Biochemist: The target is phosphoribosyl-AMP cyclohydrolase from Paracoccus hibiscisoli: MRISAAHTKGGIDEARGAAEAVLARLYAFDAGPVLFKPTLTGGPQAFCTTRGGALSYFVGHDPKFPGDSGFALKGWTDVQIQNAVIHIEGDTALTMGDVLITDASGAVTTVDKTWGFSRDAQGDLRIVLHHSSLPFAVE

The starting design is a 92-residue minibinder: GKELNFFEFIKLLKEGKFEEIAKYFPDGDKEEVIKVLKKAREALENQDYDKLKNIFKEYIKKNKEPPKFLGDVLIVLDPGYYFFFSPEYYNQ

Here is the predicted structure of the unmutated complex.
Amino acid sequence: MRISAAHTKGGIDEARGAAEAVLARLYAFDAGPVLFKPTLTGGPQAFCTTRGGALSYFVGHDPKFPGDSGFALKGWTDVQIQNAVIHIEGDTALTMGDVLITDASGAVTTVDKTWGFSRDAQGDLRIVLHHSSLPFAVE
Amino acid sequence: GKELNFFEFIKLLKEGKFEEIAKYFPDGDKEEVIKVLKKAREALENQDYDKLKNIFKEYIKKNKEPPKFLGDVLIVLDPGYYFFFSPEYYNQ
């Protein structure tokens, strides 16, 4: 069950469980460092260097991370990814492109995103890099 | 040895080793599988990532037990959808 659907159905406890499952399945925090700078973080806790920090980014409700409101809980209705380039070499896949995410009012936010994927010791695909930012404003 | 992982799959796909890849698909129309793989290699070479995504989404829809590495391709191409949505979300 994905994070947004879990929150709608069962509130924060269900959303946290879904986020924990996604993190355990895909993010390589249990195998080594994960480079994680999402868009909606700043200040001294801008970098989500632990699984707990990444969990708080997605679902909030953690007093250790008071600035997090839970990115996954904002009522997103659609996500579209437009990959500009994908680089796959050896045991690493790097992707870069736009993520267009739609809220409940139909407003679309675009973020610039880079993901990095690596093969773990078991041969499984894991996220080792998640960086996103707002596009530079046109001058 | 074990199941084909995403990185092994992409290497074989780029090398055009379609019959080797087809061994990891369930019993069925091997000719259809090879046709799908040829289209996927072409899409990858042309950097047509939307076409690549659609090729494997359609295959997974039509086939009951697709290899796991096809799901990994979709995760790499569209990880945000995997994180935030599920079919139940749209049916509620």
């Amino acid at each position: 069950m994905r994070i947004s659907a879990a929150h709608t159905k069962g509130g924060i406890d269900e959303a946290r469980g879904a986020a924990e499952a996604v993190l355990a399945r895909l993010y390589a925090f249990d195998a080594g460092p994960v480079l994680f700078k999402p868009t909606l973080t700043g200040g001294p806790q801008a970098f989500c260097t632990t699984r707990g920090g990444a969990l708080s980014y997605f679902v909030g409700h953690d007093p250790k991370f008071p600035g997090d409101s839970g990115f996954a809980l904002k009522g997103w209705t659609d996500v579209q990814i437009q990959n500009a380039v994908i680089h796959i070499e050896g045991d690493t896949a790097l992707t870069m492109g736009d993520v267009l995410i739609t809220d409940a009012s139909g407003a679309v936010t675009t973020v610039d995103k880079t993901w990095g994927f690596s093969r773990d010791a078991q041969g499984d695909l894991r996220i080792v890099l998640h960086h996103s930012s707002l596009p530079f404003a046109v001058e | 040895g074990k199941e084909l992982n995403f990185f092994e799959f992409i290497k074989l796909l780029k090398e055009g080793k379609f019959e080797e890849i087809a061994k990891y698909f369930p019993d069925g129309d091997k000719e259809e599988v090879i046709k799908v793989l040829k289209k996927a290699r072409e899409a990858l070479e042309n950097q047509d990532y939307d076409k690549l995504k659609n090729i494997f989404k359609e295959y997974i829809k039509k086939n009951k037990e697709p290899p796991k590495f096809l799901g990994d391709v979709l995760i790499v191409l569209d990880p945000g959808y995997y994180f935030f949505f599920s079919p139940e979300y749209y049916n509620q």

Where does it sit?

Structural biologist: On a largely hydrophobic surface. The target's strands contribute Val79, Ile81, Ile88, Trp115, Phe117 and Leu125, its helices Val22, Leu26 and Phe58, and its loops Arg2, Tyr27 and Phe71. All the structures and outcomes here are computed predictions, and none comes from an assay.

Biochemist: What does the mutation F83I do?

Structural biologist: Phe83, in the binder's sixth helix, rests against target Val22, Leu26, Tyr27 and Ile127. With isoleucine the design ranks higher and becomes the working design. Ile83 keeps target Val22 and Tyr27, trades the others for Phe58, and forms a backbone hydrogen bond with target Ile3, while binder Phe84 gains one with target Ser4. The smaller, branched side chain may let this helix settle more comfortably.

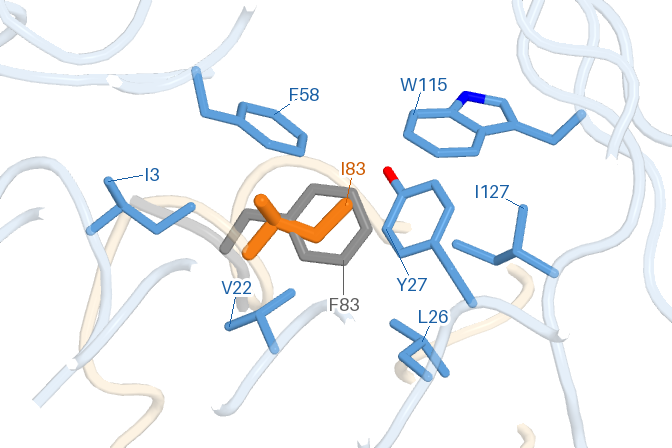
F83I near target Val22, Tyr27 and Phe58, with the old side chain gray, the new one orange and target residues blue. In every panel, a dashed line is a polar contact in that particular model; the discussion ignores those that don't recur across predictions.

Biochemist: And I83F+P87S?

Structural biologist: Binder Ile83 has the contacts just described, and Pro87, in a loop, leans on target Arg2. Predicted affinity decreases, so the pair is dropped. Phe83 keeps the bond to target Ile3 but misses Phe58, and Ser87 finds no lasting partner. The reversion is a plausible cause, though losing the proline could contribute.

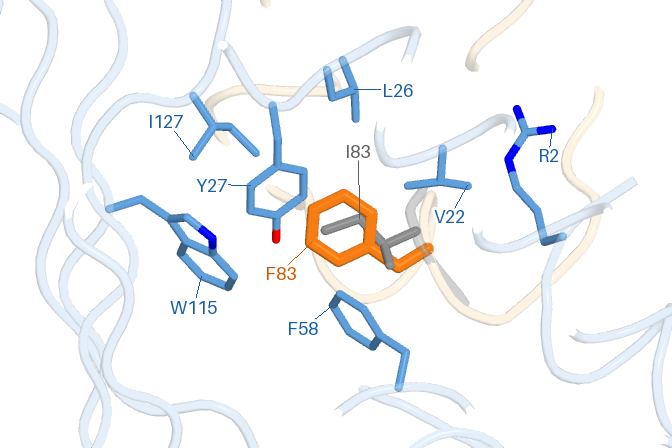
I83F among target Val22, Leu26, Tyr27 and Phe58.

Biochemist: What about Y49D+I75W?

Structural biologist: Tyr49, in the binder's fourth helix, lies along target Asn83, Val85 and Ile86, hydrogen-bonding to the Ile86 backbone. Ile75, in the fifth, touches target Leu26 and Leu125. The ranking barely moves, and neither mutation stays. Asp49 bonds to target Asn83, while Trp75 adds target Phe117, Ile127 and a bond to the Leu125 backbone. Binder Val76 loses Leu125, however, so gains and losses may cancel.

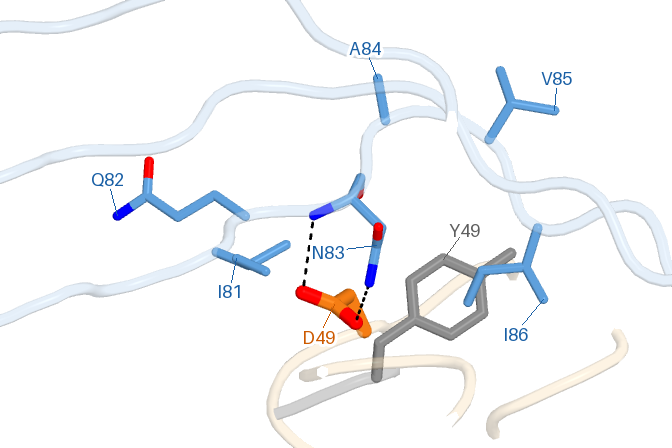
Y49D beside target Asn83, Val85 and Ile86.

Biochemist: How does Q92Y fare?

Structural biologist: Gln92 ends the binder and has no consistent contact with the target. The predicted effect is neutral, so glutamine remains. The tyrosine only grazes target Arg2, Arg25 and Leu125, probably too lightly to anchor a chain end.

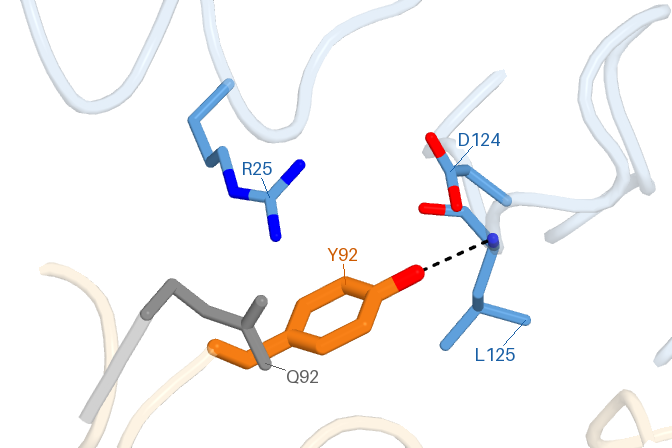
Q92Y with target Arg25, Asp124 and Leu125.

Biochemist: What happens with F7L+I83V?

Structural biologist: Phe7, in the binder's first helix, spans target Asp91, Thr92, Ala93, Ser118, Arg119 and Leu125. Binder Ile83 meets target Val22, Tyr27 and Phe58. This design ranks far lower and is discarded. Leu7 reaches only target Ile88, Asp91 and Thr92, and Val83 loses target Tyr27 and the bond to Ile3. Both smaller side chains probably underfill their sites, but their shares of the loss cannot be separated.

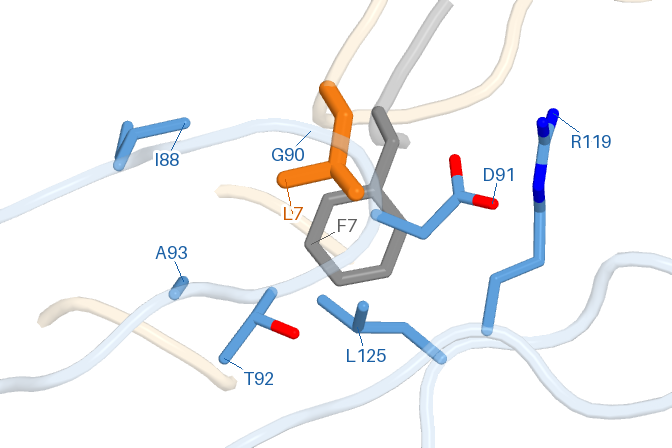
F7L near target Ile88, Asp91, Thr92 and Arg119.

Biochemist: And K14R+F84L?

Structural biologist: Lys14, in the binder's first helix, hydrogen-bonds to the backbone of target Ile88. Phe84, in the sixth, contacts target Phe58, Phe71 and Ala72, with backbone bonds to Ser4 and Ala5. Predicted affinity increases, and both mutations join F83I in the working design. Arg14 keeps its bond and also lies against Ile88. Leu84 gives up target Phe58 but adds a backbone bond to Ile3. Either arginine's broader tip or a closer backbone fit around leucine could be responsible.

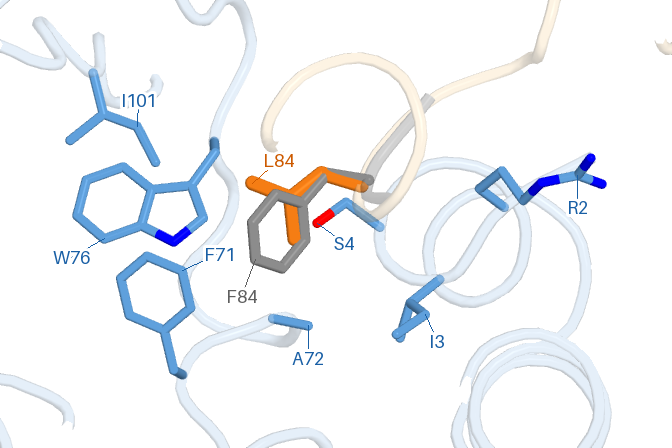
F84L beside target Ile3, Ser4, Phe71 and Ala72.

Biochemist: What comes of Y49L+D78R?

Structural biologist: Binder Tyr49 touches target Asn83 and bonds to the Ile86 backbone, while binder Asp78, in a loop, touches target Ile81. The design ranks about level and is not adopted. Leu49 covers the same strand without the hydrogen bond, which binder Gln47 now supplies, perhaps in compensation. Arg78 still meets Ile81 despite the reversed charge.

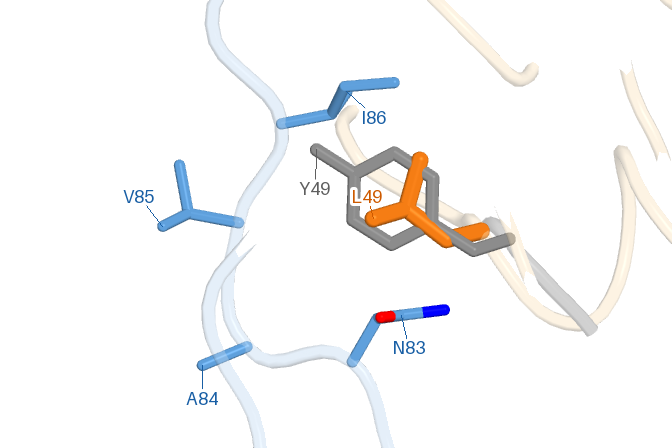
Y49L along target Asn83, Val85 and Ile86.

Biochemist: What does I10L do?

Structural biologist: Ile10, in the binder's first helix, sits against target Ile88. The predicted effect is negative, so isoleucine stays. Leu10 touches the same residue, and the contacts alone don't explain the drop. The position of the side chain's branch may matter to the fit.

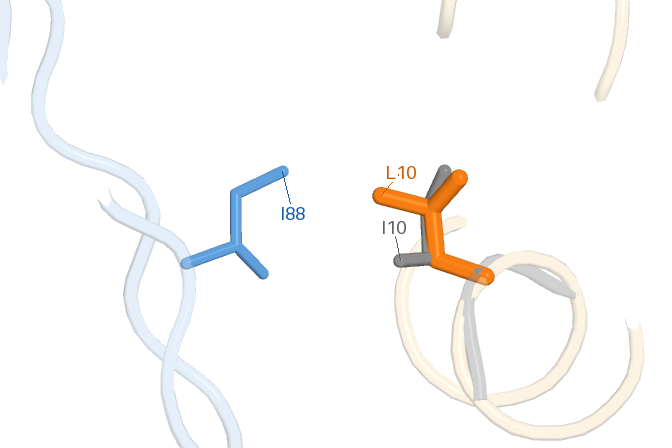
I10L next to target Ile88.

Biochemist: How about N5S+G80E?

Structural biologist: Binder Asn5, in a loop, contacts target Gly123, and Gly80, in the sixth helix, just brushes target Val79 and Trp115. Predicted affinity is essentially unchanged, and the pair is left out. Ser5 shifts to target Arg119. Glu80 lies against target Val79, Ile81 and Val99, hydrogen-bonds to Trp115 and forms a salt bridge with Lys113. The cost of stripping water from a carboxylate may offset those gains.

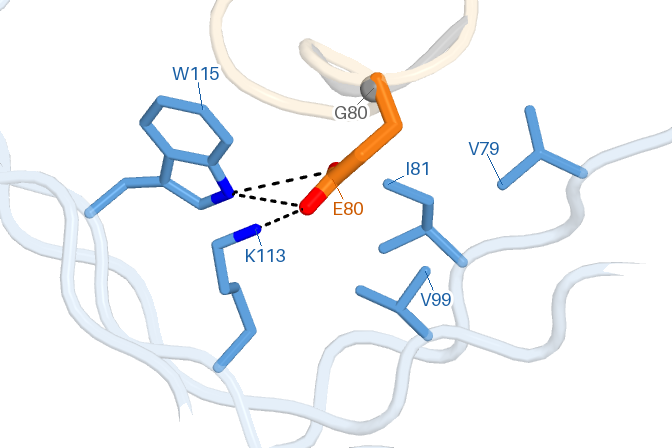
G80E among target Val79, Ile81, Lys113 and Trp115.

Biochemist: And I83V+F85G?

Structural biologist: Binder Ile83 sits among target Val22, Tyr27 and Phe58. Phe85, in the following loop, covers target Ser4 and the stretch from Trp76 to Val79. The design ranks lower and is set aside. Val83 again loses Tyr27, and Gly85 merely skims target Met1 and Arg2. Lost hydrophobic packing is the likely reason, at either position or both.

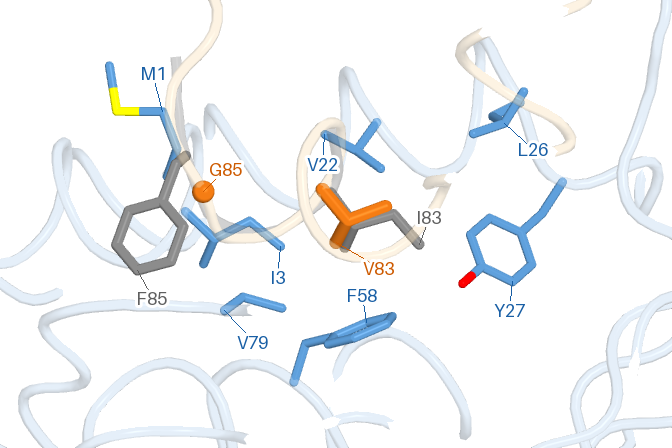
I83V+F85G with target Val22, Tyr27, Phe58 and Val79.

Biochemist: What is predicted for Y82F?

Structural biologist: Tyr82, in the binder's sixth helix, touches target Arg2 and Leu26 and hydrogen-bonds to Arg2. There is no appreciable change in rank, so tyrosine is retained. Phe82 keeps both neighbours, adds target Arg25 and has a backbone hydrogen bond with Arg2. The hydroxyl therefore seems dispensable.

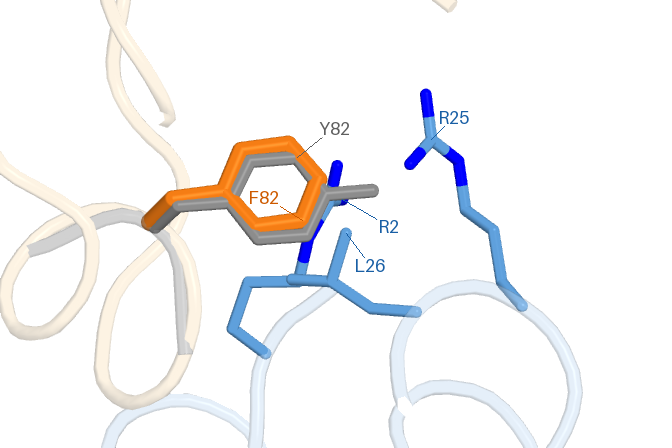
Y82F near target Arg2, Arg25 and Leu26.

Biochemist: And for G28A?

Structural biologist: Gly28 lies in a binder loop with no stable target contact. The predicted effect is negligible, and glycine stays. Alanine doesn't engage the target either, which presumably explains it.

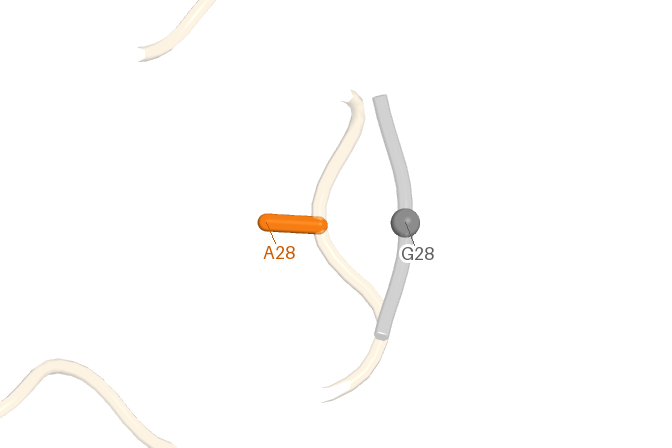
G28A, with no target residue close enough to be drawn.

Biochemist: How does R14W+I83F compare?

Structural biologist: Binder Arg14 rests on target Ile88 and bonds to its backbone, while Ile83 contacts target Val22, Tyr27 and Phe58. Predicted affinity decreases sharply, and the working design stands. Trp14 has no persistent contact, and Phe83 exchanges target Tyr27 for Trp115. Binder Leu84 also loses its backbone bond to target Ala5. Losing the hold on Ile88 probably compounds a poorer fit at binder position 83.

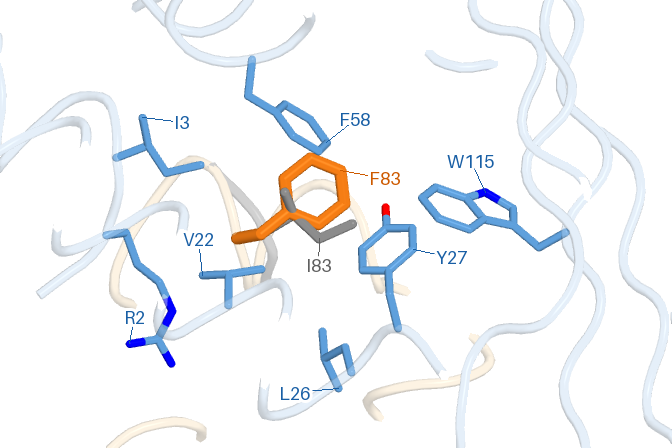
I83F beside target Val22, Tyr27, Phe58 and Trp115.

Biochemist: What about F7V+L77K?

Structural biologist: Binder Phe7 covers the patch that includes target Ile88, Ala93, Arg119 and Leu125. Leu77, in the binder's fifth helix, makes a backbone hydrogen bond with target Asn83. The predicted effect is strongly negative, and neither mutation is kept. The binder can no longer be placed reliably, so its new contacts are unknown. Valine may leave a gap and lysine may disturb the packing of its helix, but both ideas are conjecture.

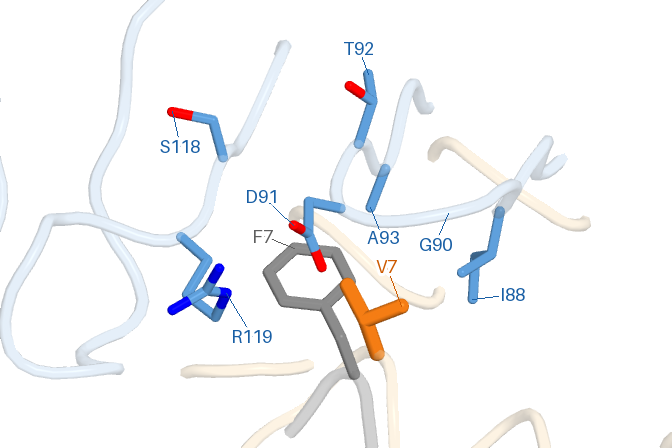
F7V, with the variant laid onto the earlier design's pose, near target Ile88, Ala93 and Arg119.

Biochemist: What does N91D do?

Structural biologist: Asn91, in the binder's tail, is in faint contact with target Arg2 and Arg25. The design ranks about the same and isn't carried forward. Asp91 forms salt bridges with both arginines, but water and a mobile tail may make such charge pairs worth little.

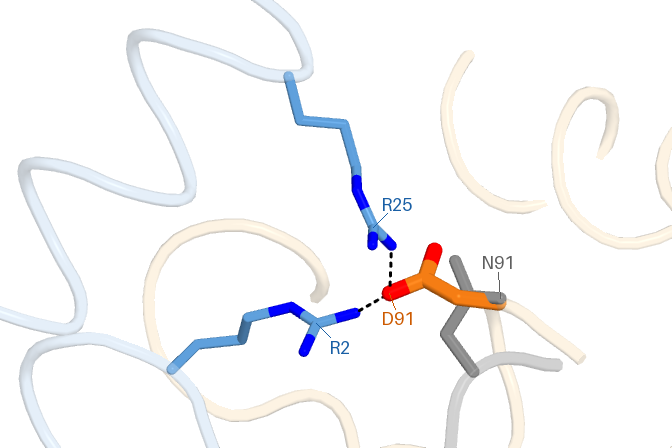
N91D with target Arg2 and Arg25.

Biochemist: And V76I+S86V?

Structural biologist: Val76, in the binder's fifth helix, nestles against target Phe117 and Leu125, and binder Ser86, in a loop, scarcely reaches target Met1 and Arg2. This one ranks lower, so both residues stay as they are. Ile76 keeps the same partners and Val86 meets Met1, but binder Phe6 loses target Leu125 and binder Tyr81 loses target Val79. Extra bulk from either mutation may nudge those residues out of place.

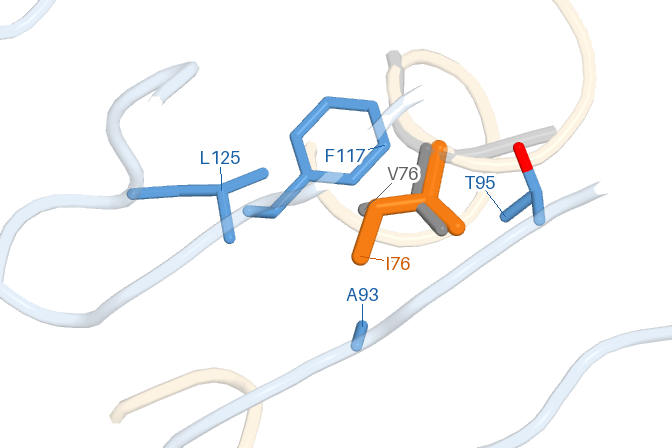
V76I next to target Phe117 and Leu125.

Biochemist: What happens with N5T+R14I?

Structural biologist: Binder Asn5 touches target Gly123, and binder Arg14 holds target Ile88 through packing and a hydrogen bond. Predicted affinity decreases, and the pair is rejected. Thr5 keeps Gly123 and adds target Arg119, whereas Ile14 loses touch with the target. Isoleucine's short side chain cannot donate a hydrogen bond, making it the likelier cause, although this design doesn't isolate it.

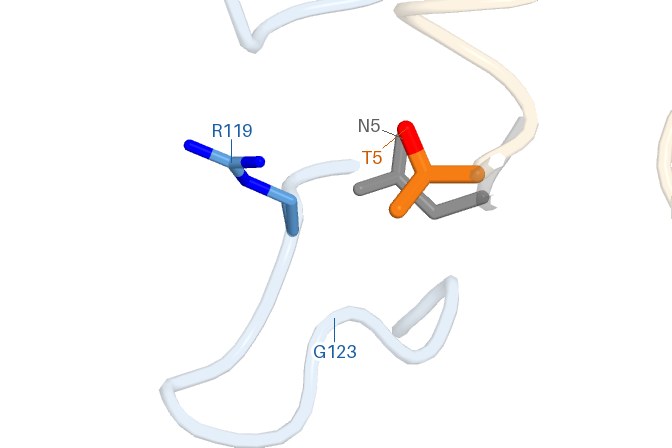
N5T near target Arg119 and Gly123.

Biochemist: How does G80E fare on its own?

Structural biologist: Binder Gly80 makes only glancing contact with target Val79 and Trp115. Predicted affinity holds about steady, so glycine remains. Glu80 again pairs with target Lys113 and lies against Val79, Ile81 and Val99. Glutamate appears to fit, but placing a charge among hydrophobic residues may cost as much as it earns.

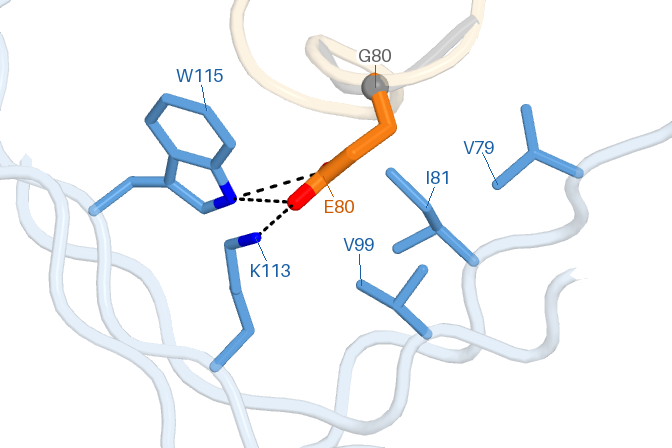
G80E beside target Val79, Ile81, Val99 and Lys113.

Biochemist: And E3N?

Structural biologist: Glu3, in the binder's opening loop, has no regular partner on the target. The ranking is much the same, and the mutation is not taken up. Asn3 also finds no partner, so this charge seems unimportant to the interface.

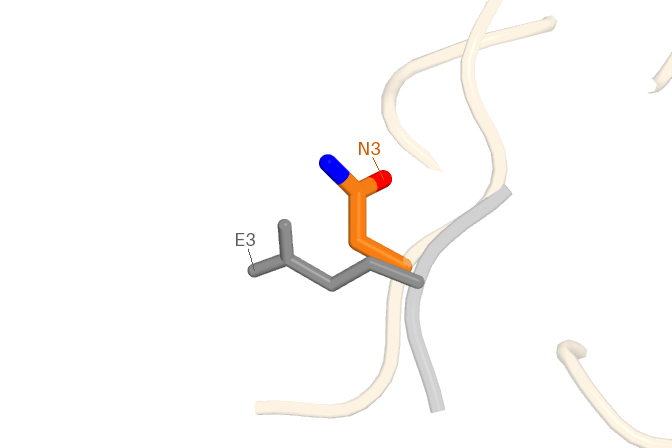
E3N, with no target residue near enough to show.

Biochemist: Which design is best overall?

Structural biologist: The one carrying K14R+F83I+F84L. It ranks far higher than the start, and its interface is predicted with confidence: GKELNFFEFIKLLREGKFEEIAKYFPDGDKEEVIKVLKKAREALENQDYDKLKNIFKEYIKKNKEPPKFLGDVLIVLDPGYYILFSPEYYNQ

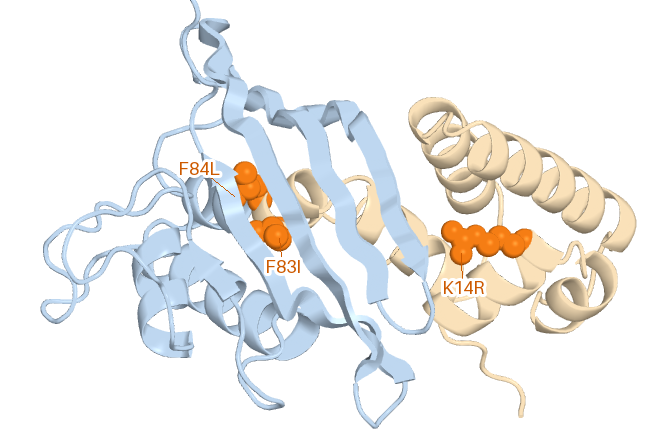
The whole final complex, with the target pale blue, the binder pale orange and the side chains that differ from the start as orange spheres.

Biochemist: So what does this target want from a binder?

Structural biologist: The predictions favor closely fitted hydrophobic side chains in two regions, supported by hydrogen bonds to the target's backbone. In the binder's first helix, that means a broad aromatic ring at position 7, isoleucine rather than leucine at 10, and a long hydrogen-bond donor such as arginine at 14, all gathered around target Ile88.

Around the binder's sixth helix, they favor isoleucine at 83, the only residue tried there that reaches target Val22, Tyr27 and Phe58 together. Beside it, binder Leu84 contacts target Phe71 and Ala72 and bonds to the backbone from Ile3 to Ala5, while binder Phe85 covers target Trp76 to Val79. Between the regions, binder Ile75 and Val76 cover target Leu125. Of these preferences, only those at 10 and 83 rest on single mutations.

The predictions argue against shrinking binder positions 7, 83 and 85, restoring phenylalanine at 83, putting a hydrophobic residue at 14, or enlarging 76 and 86 together. Added salt bridges and changes away from the interface bring no clear predicted gain.